Side-chain substitutions in a minibinder against a peptidyl-prolyl isomerase

The starting design was a helical minibinder of 63 residues, modelled with two stretches of its chain resting against a peptidyl-prolyl cis-trans isomerase. Nothing was tested at the bench: all structures and effects on binding are computed predictions.

Target sequence: MNRMIKPLALSALTLTLAACSQQEQYPVSEKELTTEEQKQAYALGSSVGRFVGRNLDQQEDAEVMLDRNMVIAGFVDAVKGEVKLSEEEAETLLNDLRSTVMEQRKNVLGSKAAEEGEAYQQENAEKEGVTVTDSGLQYEVLEQGSGTSPVAEDTVEVHYEGSLVNGEVFDSSYERGEPTVFPLNRVIPGWTEGLQLMKEGGKYRFVIPSDLAYGEREVGDGQIPPNSTLIFTVELLDVKEQQNQESETNGQ

Starting design: MSEELKALMRKILKAFFSDPNGYQFYIFLARLEFGEEIVKKIKEKLGRIPYSPESMEDYFLSD

Computed backbone of the complex, before any changes:
């Protein structure tokens, strides 16, 4: 009796097609940069490309995925004077994209920051030595000062370092190598409240809920996501009292 | 400073607190129009977190 021969053509064809599947690659120049003119031209192109690449990375952080080959194709067409979209059509599409990216960053990055911030605040509030004020500001005395406490109208001189709950530092006077001076009524509410709890010479750690910081605003080049809880260590070096604006004197 | 620079700096400040892609775009324009030294000064002023957004403009636009 005849043996059954099972055709494997579909399985082999499937494996062949999977092996031939190609990922999209961005073309790179094979030319060497030998002349000054070639280097200048390349520098112009790569400068624009770096800016566009950073924009695309920020969109992707919020799960907005543009086809990078189509971005490159649009750039090439524009350099050749052969664009496929009118300026009006492109403007409309880019405005819609901007709105989508801003909303998605608020929803994706902002929700994550709010969740992580709430968890951090709850854990920190249970630590020995931490006080939570009526506003929700949290502080811990690292070094008690003995001098003057500022009022909101004063100018303060500080060393400070600010970070996100994940430990990423976004600002540090220590890294700059010099103290910084702030009018205390021109900073975020958590600082205005918190530094008034300090005395000159003191050092506190603050955990600042987003309501007392930047709220739903995204700050910087993506450094501070929407709804971020901020952590500051502040050394109060000097209090410069406001002589002409004692709070009860309204100059009437 | 020139009125053109002040106008761009106001756009930079607004975007710094709301629109990271717009911020990058206006910084890119500032670098092209006014040079890297101006951009460095702009970034140094903006790096003073914890300034409040509502109070930042006077500080930011000062020399």
């Amino acid at each position: 009796m005849n043996r059954m021969i099972k055709p494997l053509a579909l399985s082999a064809l499937t494996l062949t097609l999977a092996a031939c599947s190609q990922q999209e690659q961005y073309p790179v120049s094979e030319k060497e940069l030998t002349t000054e003119e070639q280097k200048q031209a390349y520098a112009l192109g790569s400068s624009v490309g770096r800016f566009v690449g950073r924009n695309l990375d920020q969109q992707e952080d919020a799960e907005v995925m543009l086809d990078r080959n189509m971005v490159i194709a649009g750039f090439v067409d524009a350099v050749k004077g052969e664009v496929k979209l009118s300026e009006e059509e492109a403007e409309t599409l880019l405005n819609d994209l901007r709105s989508t990216v801003m909303e998605q960053r608020k929803n994706v990055l902002g929700s994550k920051a709010a969740e992580e911030g709430e968890a951090y605040q709850q854990e920190n509030a249970e630590k020995e030595g931490v006080t939570v004020t009526d506003s929700g500001l949290q502080y811990e005395v690292l070094e008690q000062g003995s001098g003057t406490s500022p009022v909101a109208e004063d100018t303060v001189e500080v060393h400070y370092e600010g970070s996100l709950v994940n430990g990423e530092v976004f600002d540090s006077s220590y890294e700059r190598g010099e103290p910084t001076v702030f009018p205390l009524n021109r900073v975020i509410p958590g600082w205005t409240e918190g530094l008034q709890l300090m005395k000159e010479g003191g050092k506190y750690r603050f955990v600042i809920p987003s309501d007392l910081a930047y709220g739903e605003r995204e700050v910087g080049d993506g450094q501070i996501p929407p709804n971020s809880t901020l952590i500051f260590t502040v050394e109060l070096l000097d209090v410069k009292e406001q002589q002409n604006q004692e709070s009860e004197t309204n100059g009437q | 400073m020139s009125e053109e620079l002040k106008a761009l700096m106001r756009k930079i400040l607004k975007a710094f607190f709301s629109d990271p892609n717009g911020y990058q775009f206006y910084i890119f324009l500032a670098r092209l129009e006014f040079g890297e030294e101006i951009v460095k000064k702009i970034k140094e002023k903006l790096g003073r977190i914890p300034y409040s957004p509502e109070s930042m403009e006077d500080y930011f636009l000062s020399d």

In the first stretch, binder F16, F17 and S18 lay along the target loop carrying Y214, E218, V219 and G220, while binder F25 and F28 met target F51 on a helix. In the second, binder I49 and P50 occupied a largely aromatic pocket, with P50 against target Y160, F182 and W191. Nearby, binder E54 formed a salt bridge with target R217. This design served as the current lead until a variant outranked it.

The variant F16K/P50Q gave a large predicted loss. Binder F16 had packed on target V219 and G220, and P50 had sat among aromatic rings. Polar replacements probably suit such surroundings poorly, but the variant could not be placed reliably, and neither substitution can be blamed separately.

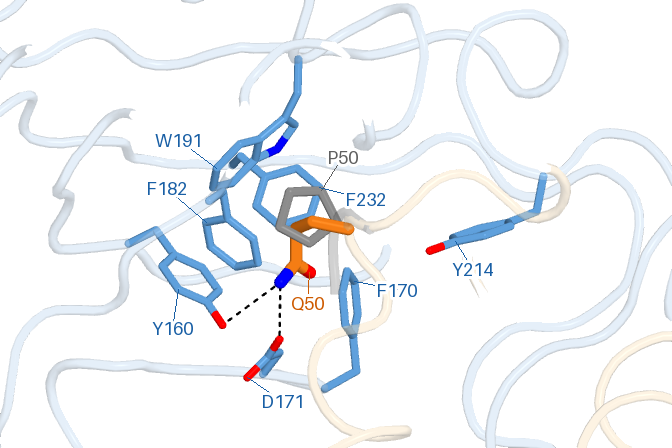
P50Q is shown with the old side chain in gray, the new one in orange and target residues, including Y160, F182 and W191, in blue. Here and below, any dashes link polar atoms that lie close in one sampled model; a bond that most other predictions lack is treated as absent in the text.

With F16M/I49R, predicted affinity fell. Binder M16 still touched target V219 and G220 but lacked the backbone hydrogen bond to G220. Binder R49 kept the isoleucine's packing partners, F170, Y214 and I224, and reached further ones. A charge among these nonpolar groups may have been costly, although the change at position 16 could also be responsible.

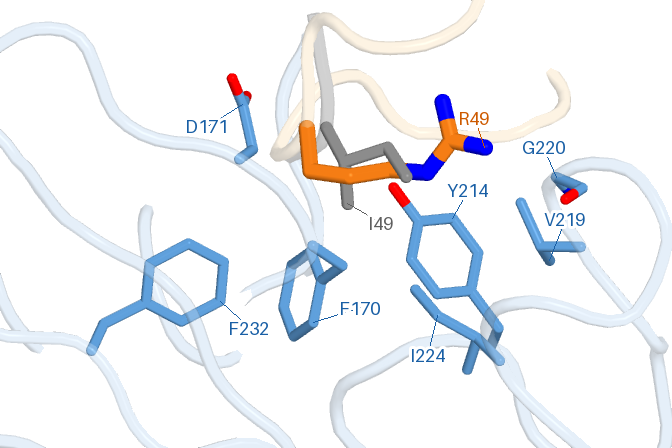
I49R is shown with target F170, D171, Y214 and I224.

D58S left predicted binding unchanged. Both the binder's aspartate and the serine only grazed target R186, so there was apparently little to lose.

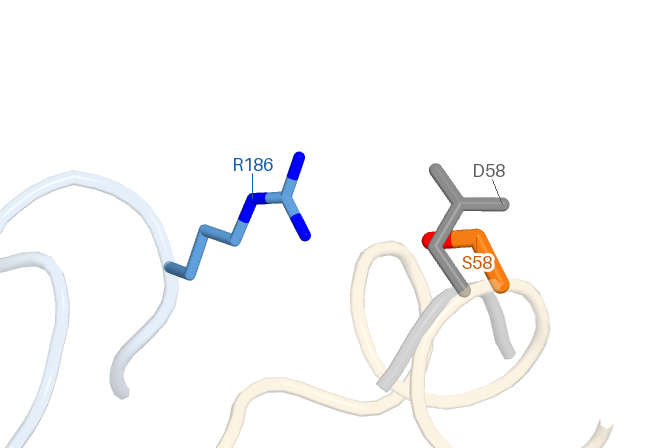
D58S is shown beside target R186.

Q24K/S52K made no appreciable difference to predicted affinity. Binder Q24 had packed on target F51 and R54 and hydrogen-bonded to N55 and D221; the lysine instead bonded to target Q58 and still touched D221. Binder K52 preserved the backbone bond to target R186 and added one to the backbone of N185. Gains and losses may have balanced.

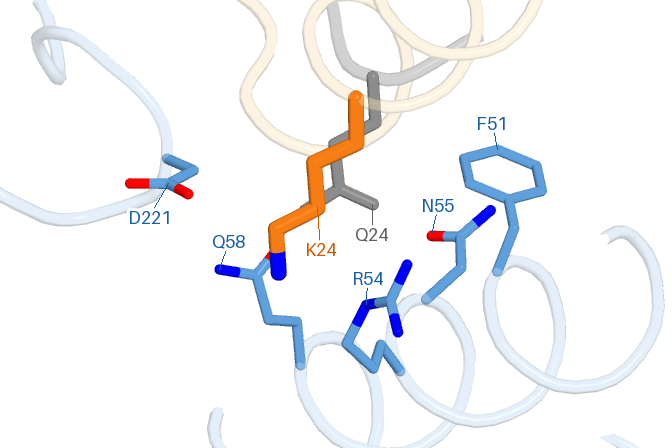
Q24K is shown with target F51, R54, N55, Q58 and D221.

E54M was computed to be strongly unfavorable. The binder's glutamate had paired with target R217, which neutral methionine cannot do, and the variant had no dependable bound position. This suggests that the charge pair helps anchor the binder.

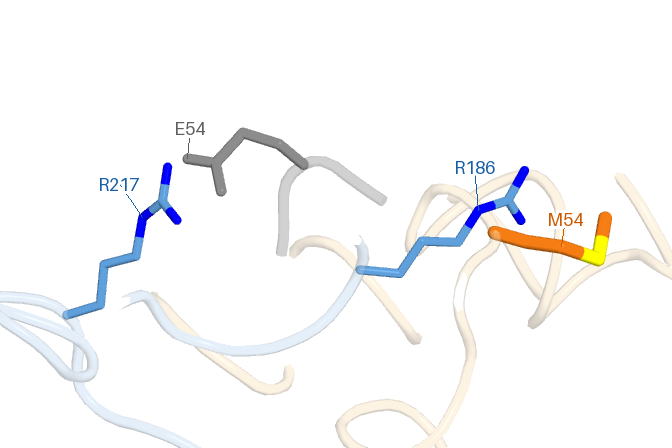
E54M, laid onto the earlier design's pose, is shown with target R186 and R217.

F17Y produced a large predicted gain and became the current lead. The binder's ring packed on target Y214 and V219 both before and after, and elsewhere binder P50 picked up contact with target F232. Tyrosine keeps the aromatic surface while adding a polar tip, but no hydrogen bond from that hydroxyl appeared, so the contacts do not explain the size of the gain.

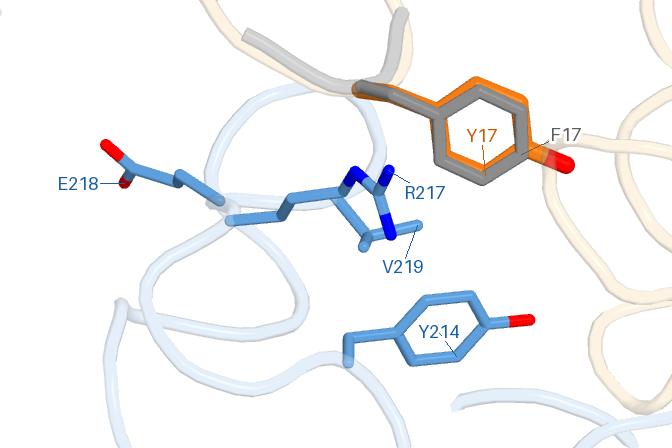
F17Y is shown with target Y214, R217, E218 and V219.

Predicted binding was reduced by I49E, made on this new lead. The binder's glutamate kept the backbone bonds to target D171 and Y214 but stopped packing on Y214 and I224. It also placed a negative charge beside D171, so repulsion and poorer packing plausibly both contributed.

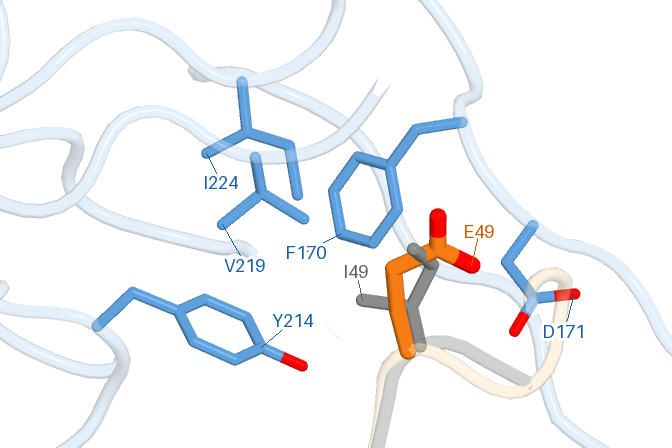
I49E is shown with target F170, D171, Y214 and I224.

G47S/D58E was computed to be neutral. Binder S47 gained a hydrogen bond to target R176, and the longer E58 formed a salt bridge with target R186, where the original residues had made only glancing contact. Polar pairs on a surface compete with water, which may be why they brought no net benefit.

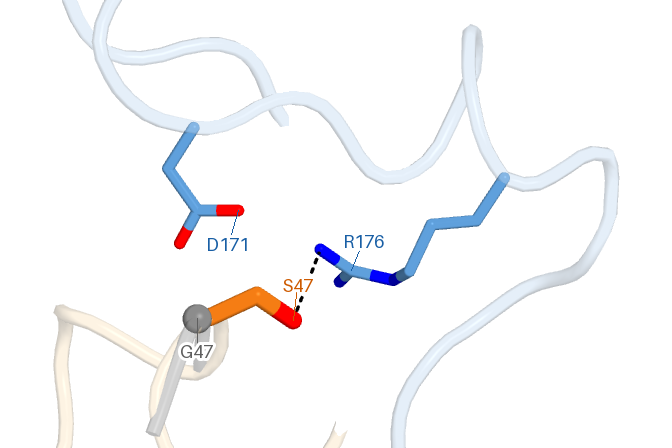
G47S is shown with target D171 and R176.

For Y17F/G47S, the result was a predicted loss. Binder F17 still packed on target Y214 and V219, and S47 made a backbone bond to target R176. Elsewhere, binder P50 lost target F232 while gaining V187, and binder P20 lost G222. Because the substitution at 17 undid an earlier gain, it was the likelier cause, though this pair alone could not establish that.

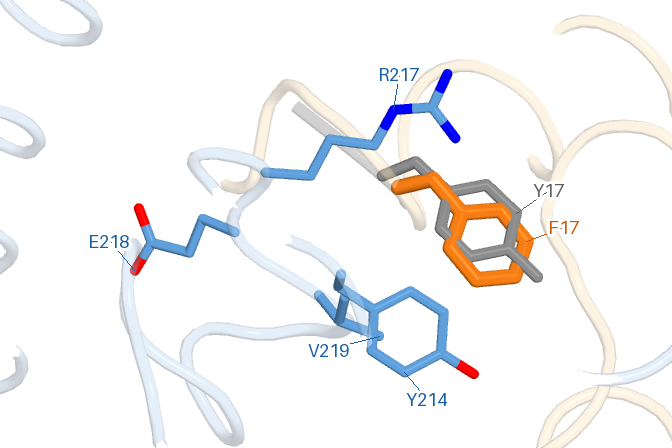
Y17F is shown with target Y214, R217, E218 and V219.

I49V lowered predicted affinity. The binder's valine kept the same backbone bonds and the same neighbors, target F170, D171, Y214 and I224, although binder P20 again left G222. With one carbon fewer than isoleucine, valine presumably filled the space less well.

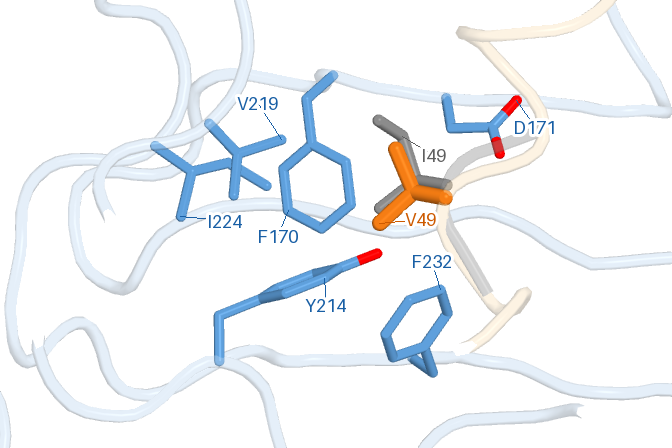
I49V is shown with target F170, D171, Y214 and I224.

S18V was computed to be unfavorable. Binder S18 had made a backbone hydrogen bond with target E218, whereas valine only brushed M102 and E218, and binder Y17 bonded to E218 instead. A side chain branched close to the backbone restricts its conformation and may have shifted this loop.

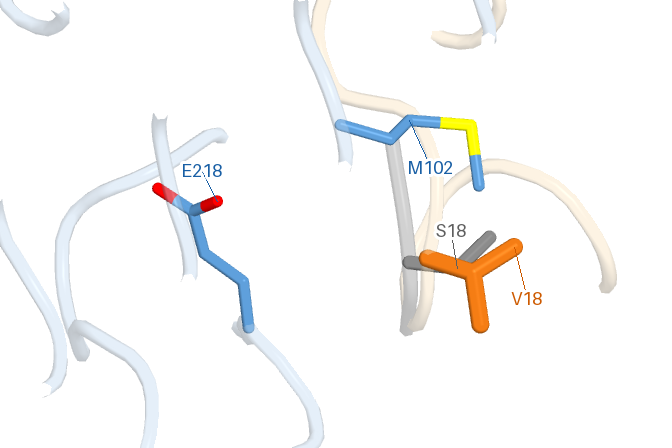
S18V is shown with target M102 and E218.

With S18G/I49Y, predicted affinity rose, and the variant became the current lead, carrying Y17 forward. Binder G18 retained the backbone bond to target E218. Binder Y49 kept its backbone bonds and its packing on target F170, D171 and I224, while exchanging packing on Y214 for V219. Glycine may ease the loop's turn, and a large uncharged ring may fill the space at 49 better, but their contributions were not separated.

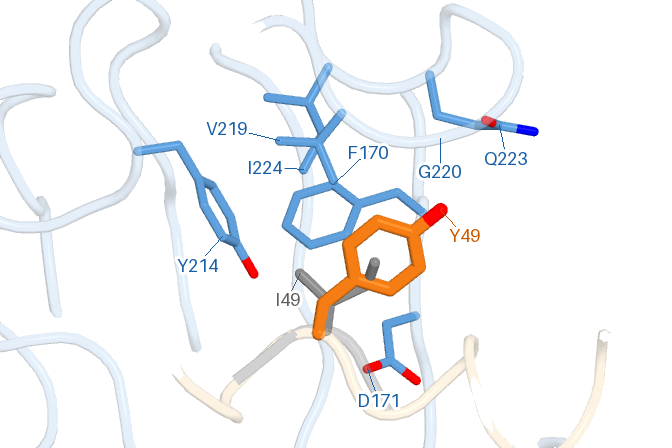
I49Y is shown with target F170, D171, V219 and I224.

Repeating G47S/D58E on this lead left predicted binding about the same. Here binder G47 already made a backbone bond to target R176, and binder D58 already paired with target R186. The replacements simply reproduced those interactions.

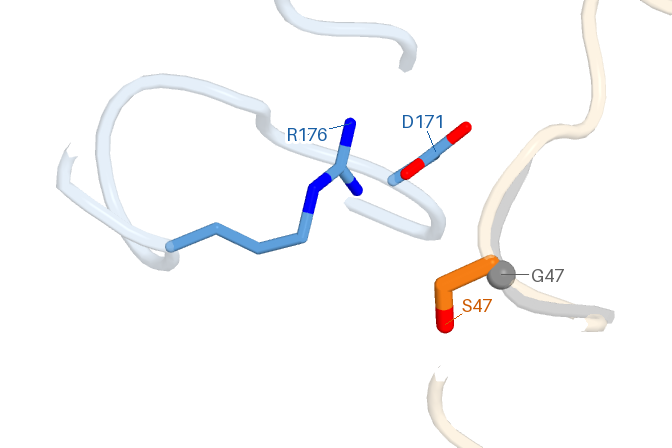
G47S is shown near target D171 and R176.

Y17F on its own reduced predicted binding. The binder's ring again stayed on target Y214 and V219, while binder P20 lost contact with target R105 and binder N21 lost its bond to target Q58. This isolated the preference for tyrosine in a second background. The hydroxyl may influence how the loop settles, but its role remained unclear.

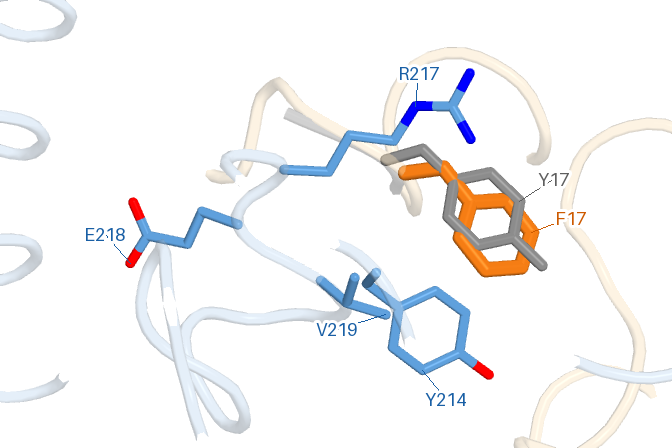
Y17F is shown near target Y214 and V219.

G47S alone brought neither a predicted gain nor a loss. The binder's bond to target R176 came from the backbone, which glycine and serine supplied equally.

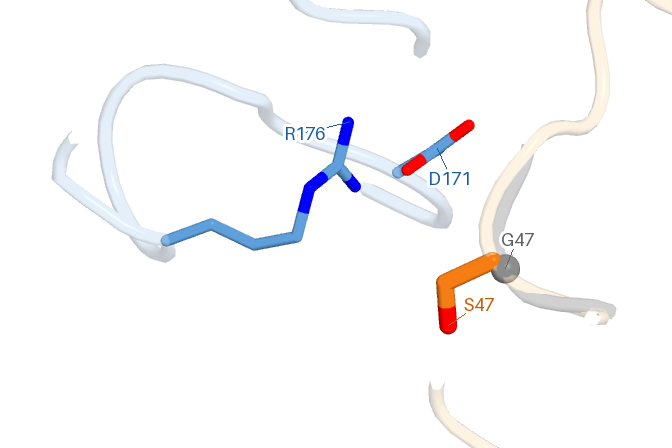
G47S is shown alongside target D171 and R176.

The best design overall was therefore F17Y/S18G/I49Y, with a confidently modelled interface and a large predicted gain over the start.

Final design: MSEELKALMRKILKAFYGDPNGYQFYIFLARLEFGEEIVKKIKEKLGRYPYSPESMEDYFLSD

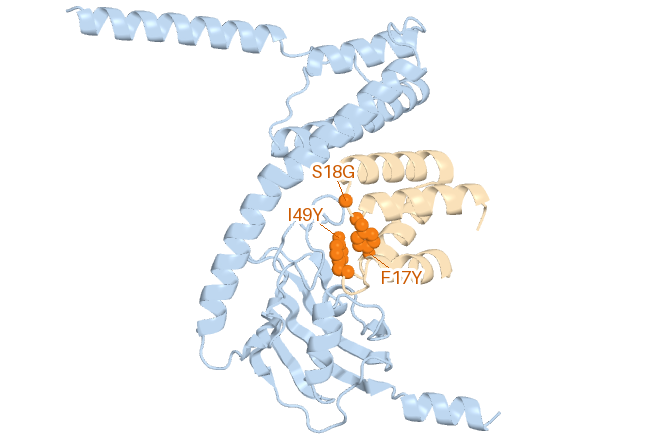
The whole final complex is shown with the target in pale blue, the binder in pale orange and the side chains at F17Y, S18G and I49Y as orange spheres.

Against this target, the predictions favor tyrosine over phenylalanine at binder position 17, beside target Y214 and V219, and a small residue at 18 that preserves the backbone bond to E218. At binder position 49 they favor a bulky uncharged side chain against target F170 and I224: isoleucine, or tyrosine in combination with G18. They also favor keeping binder E54 opposite target R217. Binder F16 on the target loop and P50 in the aromatic pocket appear worth retaining, though each was changed only as part of a pair. Binder F25 and F28 supplied nonpolar packing on target F51 but were never varied.

The choices to avoid, on these predictions, are valine at binder position 18, valine or glutamate at 49 (and possibly arginine), methionine at 54, and polar replacements at 16 and 50 together. Binder positions 47 and 58, and 24 and 52 as a pair, tolerated the polar substitutions tried without any predicted benefit.